# Shaping a nanobody against YajD

An arginine, long and positively charged, projects from a helix in YajD, a putative HNH nuclease from Hymenobacter. The site around it includes a second, alanine-rich helix and an adjoining loop. The binder is a nanobody, and each variant is built from the best design so far, called the working design. All structures and outcomes here are a model's predictions, plausible but untested by experiment.

Target sequence: MPSLPKPVRRPWQPTPQKREYQQHAARSPEYGTARWQKARVAQLARQPCCAACTAVGRTTPATVADHIQPVRLGGDFWDPANHQSLCRPCHQRKSASERAQ

Starting nanobody: QVQLVESGGGLVQAGGSLRLSCAASGITISDGIVGWYRQAPGKERELVAGIYVGDDRIYYADSVKGRFTISRDNAKNTVYLQMNSLKPEDTAVYYCAAYRVTNLTKKYWGQGTQVTVSS

Folding the sequences together gives this model.
Amino acid sequence: MPSLPKPVRRPWQPTPQKREYQQHAARSPEYGTARWQKARVAQLARQPCCAACTAVGRTTPATVADHIQPVRLGGDFWDPANHQSLCRPCHQRKSASERAQ
Amino acid sequence: QVQLVESGGGLVQAGGSLRLSCAASGITISDGIVGWYRQAPGKERELVAGIYVGDDRIYYADSVKGRFTISRDNAKNTVYLQMNSLKPEDTAVYYCAAYRVTNLTKKYWGQGTQVTVSS
Repeated sequence: MPSLPKPVRRPWQPTPQKREYQQHAARSPEYGTARWQKARVAQLARQPCCAACTAVGRTTPATVADHIQPVRLGGDFWDPANHQSLCRPCHQRKSASERAQ
Repeated sequence: QVQLVESGGGLVQAGGSLRLSCAASGITISDGIVGWYRQAPGKERELVAGIYVGDDRIYYADSVKGRFTISRDNAKNTVYLQMNSLKPEDTAVYYCAAYRVTNLTKKYWGQGTQVTVSS
């Protein structure tokens, strides 16, 4: 079957605008997928308490599925072994430490 | 390479006090979670006190609450356990352990210090 020609993009045509973000840093596009939403739900069900609070001896509900090794630092996005559950304060502290890396 | 070195153990009579120190190297404790564990003969290691150093969230096991105080000195990269009103059942090897907040899958242990509380 013959291929259809690609549309010509005119140079003045505006780049598609991203939606207004309520976050401070760019993130991997995988975070917006249904696959990630399923993985997040599974991680929080598997480990419902914050890993950092547990390490200190406290029990705190987790609300964030976090990459142990950040993806931008070479962590595997999809491997469940690279996921953990954190509460928001502990996620914020981990993120701050990672920005120095 | 991370090293945790405990000191300050010894023999003390019931009702007495000891102060344990955990001097860390290769890890900055202000980026860490540090805990004191103890293990009596024939028993599993148990967490008795913990500190999230960066925000001073603290945990004590019920068996030591009101008698033990965990604290830290970031300048010396050291965490302390002040143990007051000691009882014979506090007899154990005391271990310091730490995590980096950036990697909770790696737990570092000291070699331990013996605490013996006589009647």

Residues are numbered sequentially along each chain, not by an antibody scheme. Substitutions are always in the binder, whose recognition loops are CDR1, CDR2 and CDR3.

## 1. Positions 58, 99 and 101

What follows from changing isoleucine 58 to threonine in CDR2, with tyrosine 99 to threonine and valine 101 to isoleucine in CDR3?

The result is a predicted gain. Val101 only grazed the target's Lys94 and Ser97, whereas the longer Ile101 packs against its Cys90, Arg93 and Lys94. Thr99 gives up most of the tyrosine's contact with target Ala55, and position 58 loses a backbone hydrogen bond to target Arg58. The binder's framework also engages target Val56, through Tyr37 and Leu47. Better packing at 101 is a plausible cause, though no substitution is tested alone. All three enter the working design.

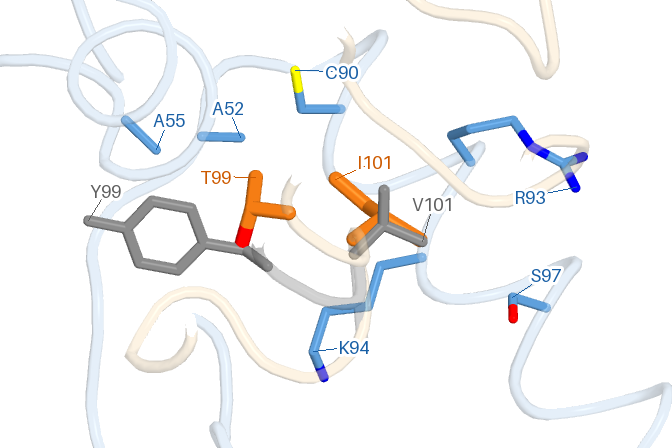
Valine 101 to isoleucine and tyrosine 99 to threonine near target Ala55, Cys90, Arg93 and Lys94, with old side chains gray, new ones orange and target residues blue. Each close-up shows one of several predicted models, with close polar atoms joined by dashes; the text goes by what most predictions agree on, which may be fewer bonds.

## 2. Position 33

How does isoleucine 33 to proline fare in CDR1?

It brings a large predicted loss. Ile33 rested on the target's Ala52 and Val56, and the variant cannot be placed reliably on the target. Proline shortens the side chain and constrains the backbone, either of which could disturb this hydrophobic contact.

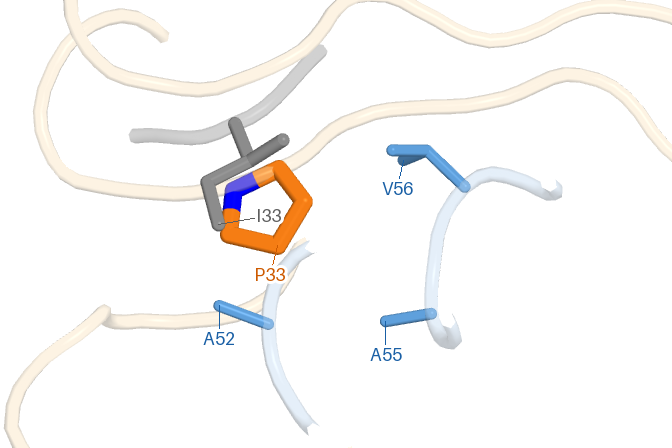
Isoleucine 33 to proline beside target Ala52, Ala55 and Val56.

## 3. Position 53

What does valine 53 to alanine do in CDR2?

It is predicted to be damaging. Val53 had no consistent target contact, and Ala53 actually meets the target's Arg93. Elsewhere, however, binder Tyr37 loses its hydrogen bond to the backbone of target Val56, and binder Leu47 leaves target Gly57. The cost may come from this rearrangement.

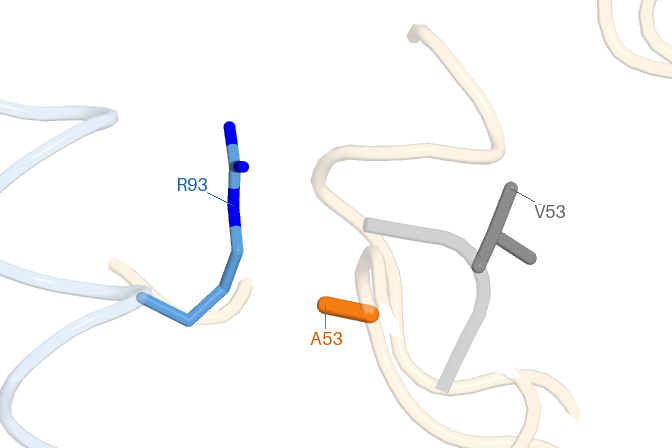
Valine 53 to alanine beside target Arg93.

## 4. Position 107

What happens with lysine 107 to arginine in CDR3?

This substitution is predicted to be tolerated, with no real change. Both long, positive residues hydrogen-bond to the backbone of the target's Ala55, so they appear interchangeable. The working design keeps lysine.

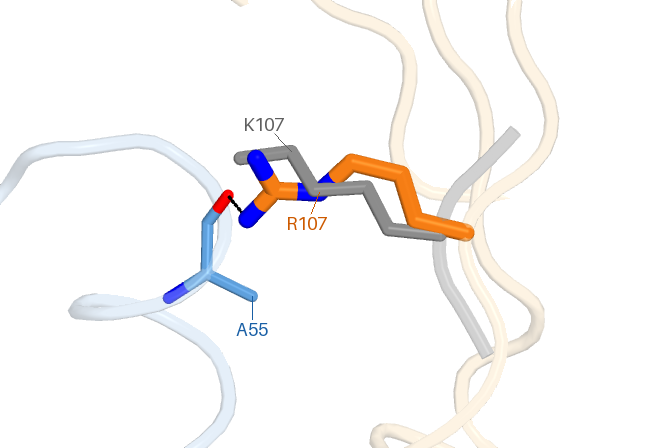
Lysine 107 to arginine beside target Ala55.

## 5. Positions 33, 57 and 107

How does isoleucine 33 to proline combine with arginine 57 to alanine in CDR2 and lysine 107 to arginine?

The combination is predicted to be very damaging. Pro33 keeps the target's Val56 but trades Ala52 for Ala55. Ala57 lacks the arginine's contact with target Pro89, Arg107 only brushes target Ala55, and binder Asp31 loses its hydrogen bond to target Ser97. Proline is the leading suspect, having been costly alone.

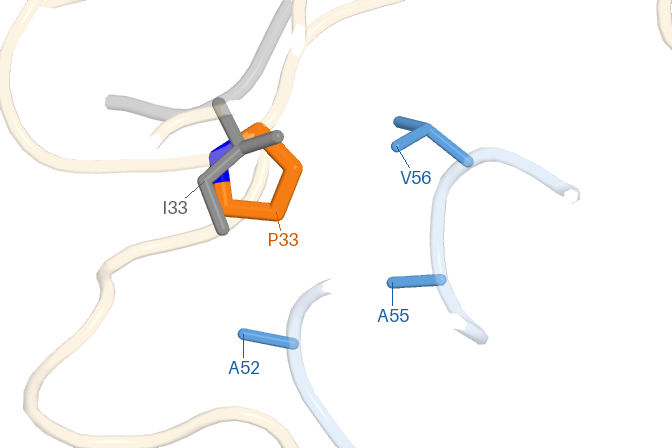
Isoleucine 33 to proline beside target Ala52, Ala55 and Val56.

## 6. Position 52

What is the effect of tyrosine 52 to threonine in CDR2?

It is predicted to be advantageous. The tyrosine lay against the target's Cys53 and Cys90 and hydrogen-bonded to its Arg58, while threonine keeps only Cys53. Meanwhile binder Val53 settles onto target Arg93, and binder Arg57 onto target Arg58, despite their like charges. Binder Tyr37 and Lys107 lose their hydrogen bonds to the target's backbone. A smaller residue may let CDR2 seat better, even at that price. Thr52 joins the working design.

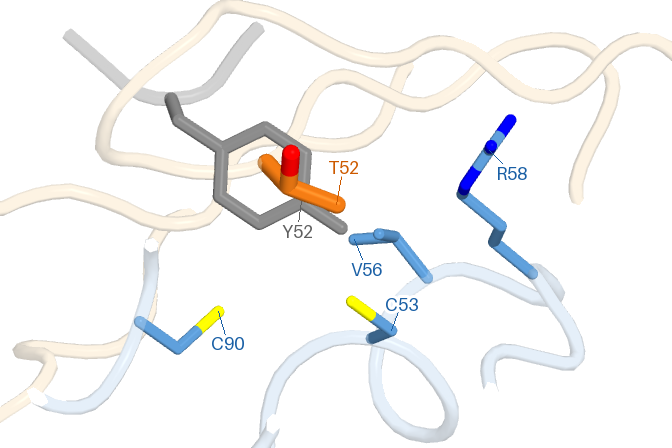
Tyrosine 52 to threonine among target Cys53, Val56, Arg58 and Cys90.

## 7. Position 33

With Thr52 in place, what does isoleucine 33 to proline do?

It gives a predicted loss, milder than before. Pro33 retains contact with the target's Ala52 and Val56, but binder Ile101 slips off target Cys90. Proline may reach the same patch while supporting the surrounding interface less well.

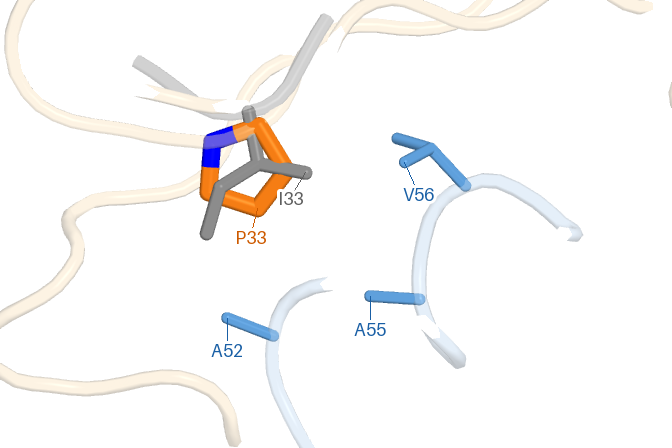
Isoleucine 33 to proline near target Ala52, Ala55 and Val56.

## 8. Positions 53, 57 and 107

What comes of valine 53 to alanine, arginine 57 to alanine and lysine 107 to arginine together?

They are predicted to be tolerated, leaving the design about level. Ala53 largely gives up the valine's packing on target Cys90 and Arg93. Ala57 loses target Pro89 but still touches target Arg58, now without charge repulsion, and Arg107 hydrogen-bonds to the backbone of target Ala55. These effects may offset one another. None of the substitutions is kept.

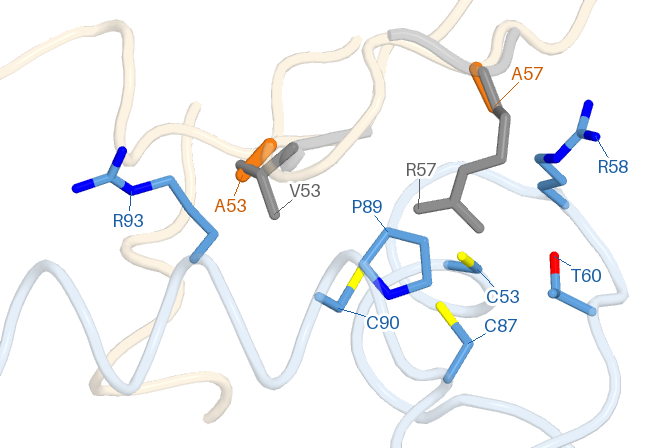
Arginine 57 to alanine and valine 53 to alanine near target Arg58, Pro89, Cys90 and Arg93.

## 9. Position 58

How does the design respond to threonine 58 to glutamate in CDR2?

The substitution is predicted to be tolerated, without benefit. In the current pose, Thr58 makes a backbone hydrogen bond to the target's Arg58, and glutamate does the same without forming a salt bridge. Side-chain identity therefore seems secondary here. Threonine stays.

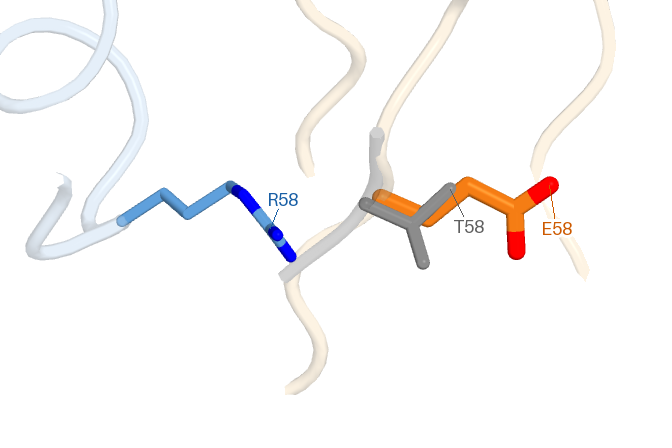
Threonine 58 to glutamate beside target Arg58.

## 10. Positions 30, 55 and 57

What results from serine 30 to glutamate in CDR1, with aspartate 55 to phenylalanine and arginine 57 to tryptophan in CDR2?

A large predicted loss results. Glu30 forms a salt bridge with the target's Arg93, which serine only grazed. Phe55 reaches target Pro89 from a previously unengaged position, and Trp57 keeps target Arg58 while exchanging Pro89 for Thr60. These contacts look favorable and do not explain the outcome.

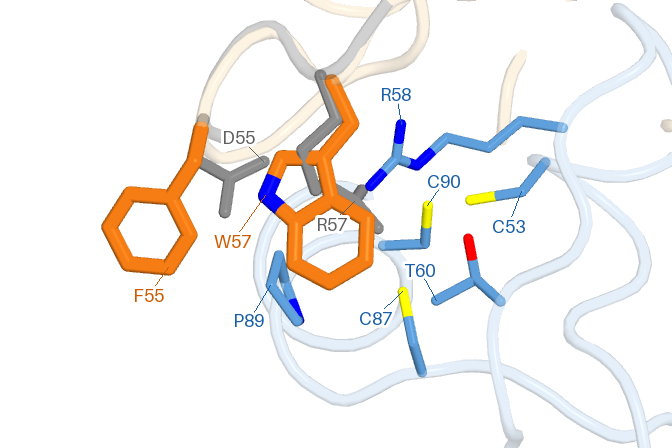
Arginine 57 to tryptophan and aspartate 55 to phenylalanine near target Arg58, Thr60 and Pro89.

## 11. Positions 33, 35 and 107

What about isoleucine 33 to glycine and glycine 35 to lysine in CDR1, plus lysine 107 to arginine?

This set is predicted to be severely damaging. No dependable binding arrangement emerges. Gly33 removes the side chain that covered target Ala52 and Val56, while Lys35 puts bulk and charge where glycine just skimmed Val56. Either could spoil a close nonpolar fit, whereas Arg107 was harmless alone.

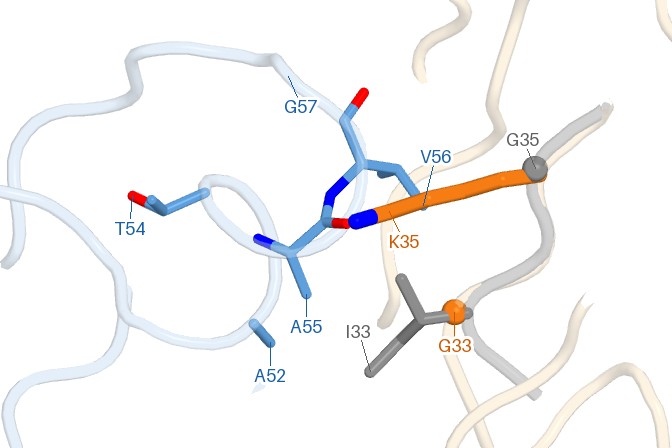
Isoleucine 33 to glycine and glycine 35 to lysine, overlaid on the earlier pose near target Ala52, Ala55 and Val56.

## 12. Positions 30, 33 and 59

Where do serine 30 to threonine, isoleucine 33 to glycine and, in CDR2, tyrosine 59 to asparagine lead?

They lead to a predicted loss. Thr30 gains a backbone hydrogen bond to target Arg93. Asn59 still touches target Arg58, but replaces the tyrosine's packing on Val56 and Gly57 with hydrogen bonds to their backbone. Gly33 scarcely reaches target Val56, and binder Ile101 leaves target Cys90 and Arg93. The new polar contacts apparently cannot repay the lost packing.

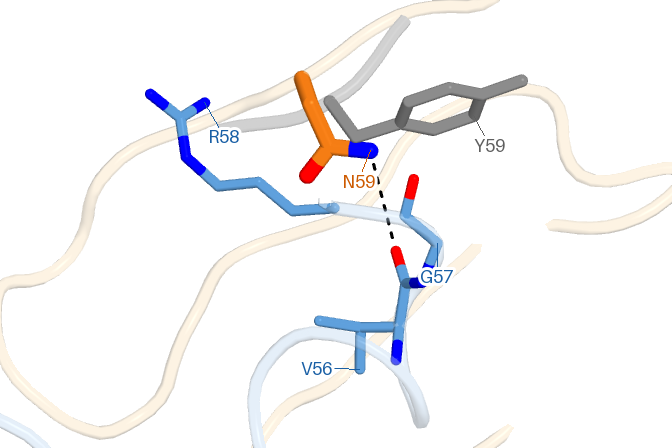
Tyrosine 59 to asparagine beside target Val56, Gly57 and Arg58.

## 13. Positions 54, 57 and 101

How do glycine 54 to glutamine in CDR2, arginine 57 to tyrosine and isoleucine 101 to tyrosine perform?

Together they produce a large predicted loss. Gln54 newly touches the target's Arg93, Tyr57 hydrogen-bonds to its Arg58, and Tyr101 trades its Cys90 for Ala52. Binder Asp31 loses its salt bridge to target Arg93, although binder Asp55 forms one, and the binder's Thr52 and Val53 both lose packing. The added bulk may displace well-fitted neighbors.

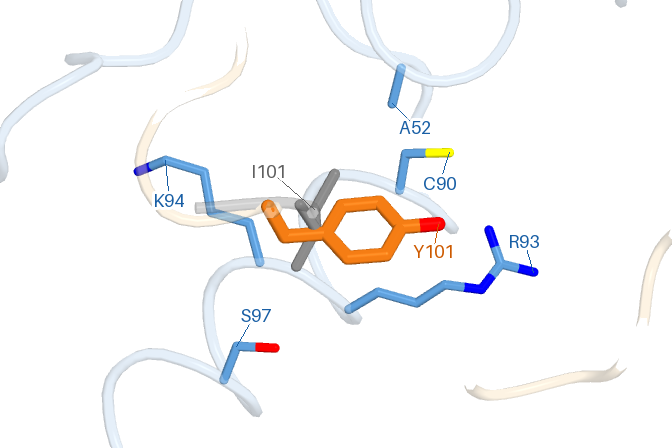
Isoleucine 101 to tyrosine among target Ala52, Cys90, Arg93 and Lys94.

## 14. Positions 51, 53 and 59

Within CDR2, what follows from isoleucine 51 to leucine, valine 53 to phenylalanine and tyrosine 59 to histidine?

The variant shows a large predicted loss. Leu51 grazes target Val56 as isoleucine did, and Phe53 keeps the valine's contacts with target Cys90 and Arg93. His59 packs against and hydrogen-bonds to target Gly57 but abandons Val56 and Arg58, while binder Ile101 loses target Cys90. Reduced coverage at 59 or crowding at 53 could be responsible.

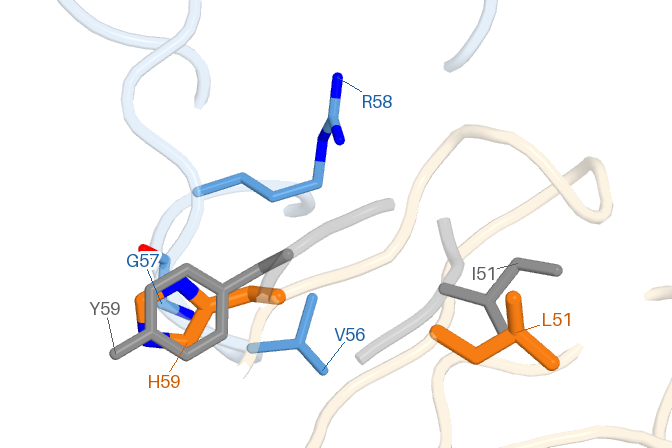
Tyrosine 59 to histidine and isoleucine 51 to leucine near target Val56, Gly57 and Arg58.

## 15. Position 54

What does glycine 54 to proline do by itself?

It is predicted to be highly damaging. Glycine had no stable target contact, and proline gains one with target Arg93. Yet binder Thr52 shifts from target Cys53 to Val56, and the binder's Arg57 and Ile101 lose target Pro89 and Cys90, respectively. CDR2 may need glycine's small size or backbone freedom, which would also fit the glutamine variant.

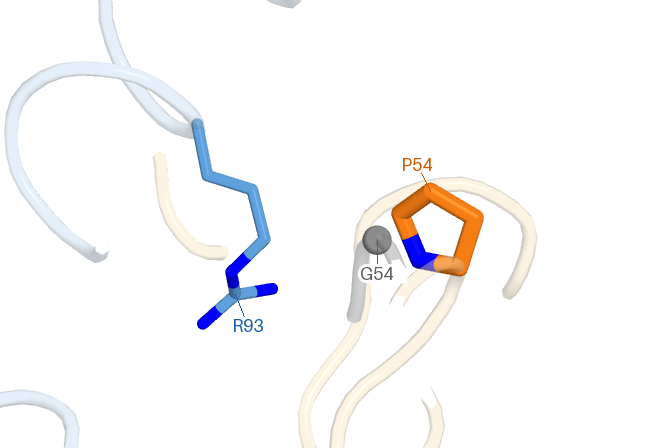
Glycine 54 to proline beside target Arg93, with the old binder overlaid on the new pose.

## 16. Positions 50, 58 and 101

What happens when glycine 50 to valine in CDR2 accompanies threonine 58 to glutamate and isoleucine 101 to threonine?

The predicted loss is large, with no trustworthy placement on the target. Glu58 was neutral alone, which points toward the other substitutions. Val50 may crowd target Val56, which glycine lightly touched, and the smaller, polar Thr101 may fit poorly against target Cys90, Arg93 and Lys94.

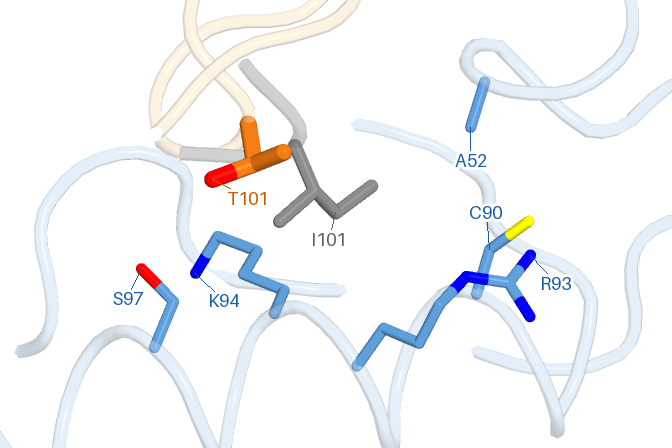
Isoleucine 101 to threonine near target Cys90, Arg93 and Lys94.

## 17. Positions 31, 57 and 101

How does aspartate 31 to leucine in CDR1 fare with arginine 57 to aspartate and isoleucine 101 to valine?

The trio is predicted to be very damaging, and its binding position is uncertain. Leucine cannot reproduce Asp31's salt bridge to target Arg93 or its hydrogen bond to target Ser97, and valine shortens the side chain at 101. Asp57 could in principle complement target Arg58, but any such benefit fails to rescue the combination.

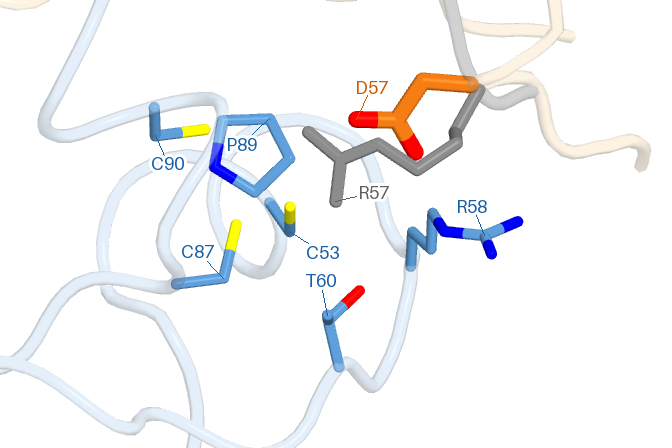
Arginine 57 to aspartate, overlaid on the earlier pose near target Arg58, Thr60 and Pro89.

## 18. Positions 53, 101 and 102

What comes of valine 53 to proline, with isoleucine 101 to tyrosine and threonine 102 to isoleucine in CDR3?

They give a large predicted loss. No convincing complex is obtained, so the cause is uncertain. Val53 and Ile101 both packed on the target's Cys90 and Arg93, and replacing them together may disrupt that shared patch. Thr102 only skimmed a polar stretch including target Lys94, Ser97 and Glu98, an unpromising setting for isoleucine.

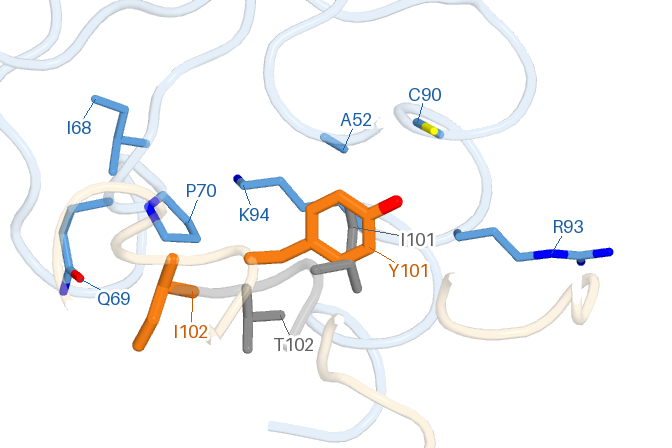
Isoleucine 101 to tyrosine and threonine 102 to isoleucine near target Cys90, Arg93 and Lys94.

## What this target wants

The best design is variant 6, which carries Thr52, Thr58, Thr99 and Ile101. It represents a large predicted gain over the start, and its interface is modelled with confidence.

Final nanobody: QVQLVESGGGLVQAGGSLRLSCAASGITISDGIVGWYRQAPGKERELVAGITVGDDRTYYADSVKGRFTISRDNAKNTVYLQMNSLKPEDTAVYYCAATRITNLTKKYWGQGTQVTVSS

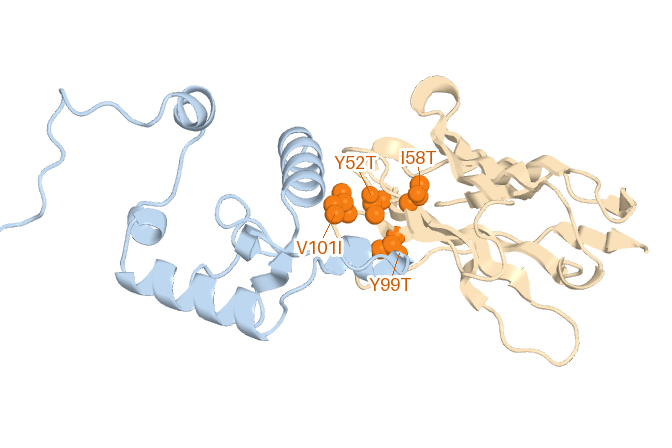
The final complex, with the target pale blue, the binder pale orange and side chains that differ from the start shown as orange spheres.

The predictions favor aliphatic side chains against the target's alanine-rich helix: binder Ile33 on Ala52 and Val56, Leu47 on Val56, and Leu104 on Ala51 and Ala52. Binder Tyr59 extends this cover across target Val56, Gly57 and Arg58, and the compact Thr52 is preferred to tyrosine beside target Cys53.

On the other helix, they favor medium-sized branched residues, binder Val53 and Ile101, against target Cys90 and Arg93. The acidic binder Asp31 complements them, pairing with target Arg93 and hydrogen-bonding to Ser97. Binder position 58 contributes through its backbone and accepts threonine or glutamate, while 107 accepts lysine or arginine. Binder Arg57 packs on target Arg58 and Pro89, though alanine there is tolerated in one combination.

The clearest substitutions to avoid are prolines at binder positions 33 and 54. Combined variants also argue, less directly, against glycine at 33, larger residues at 35 and 50, aromatics at 53, 57 or 101, and removing Asp31 or Tyr59. Across these predictions, an extra contact is worth little when it unsettles the packing already in place.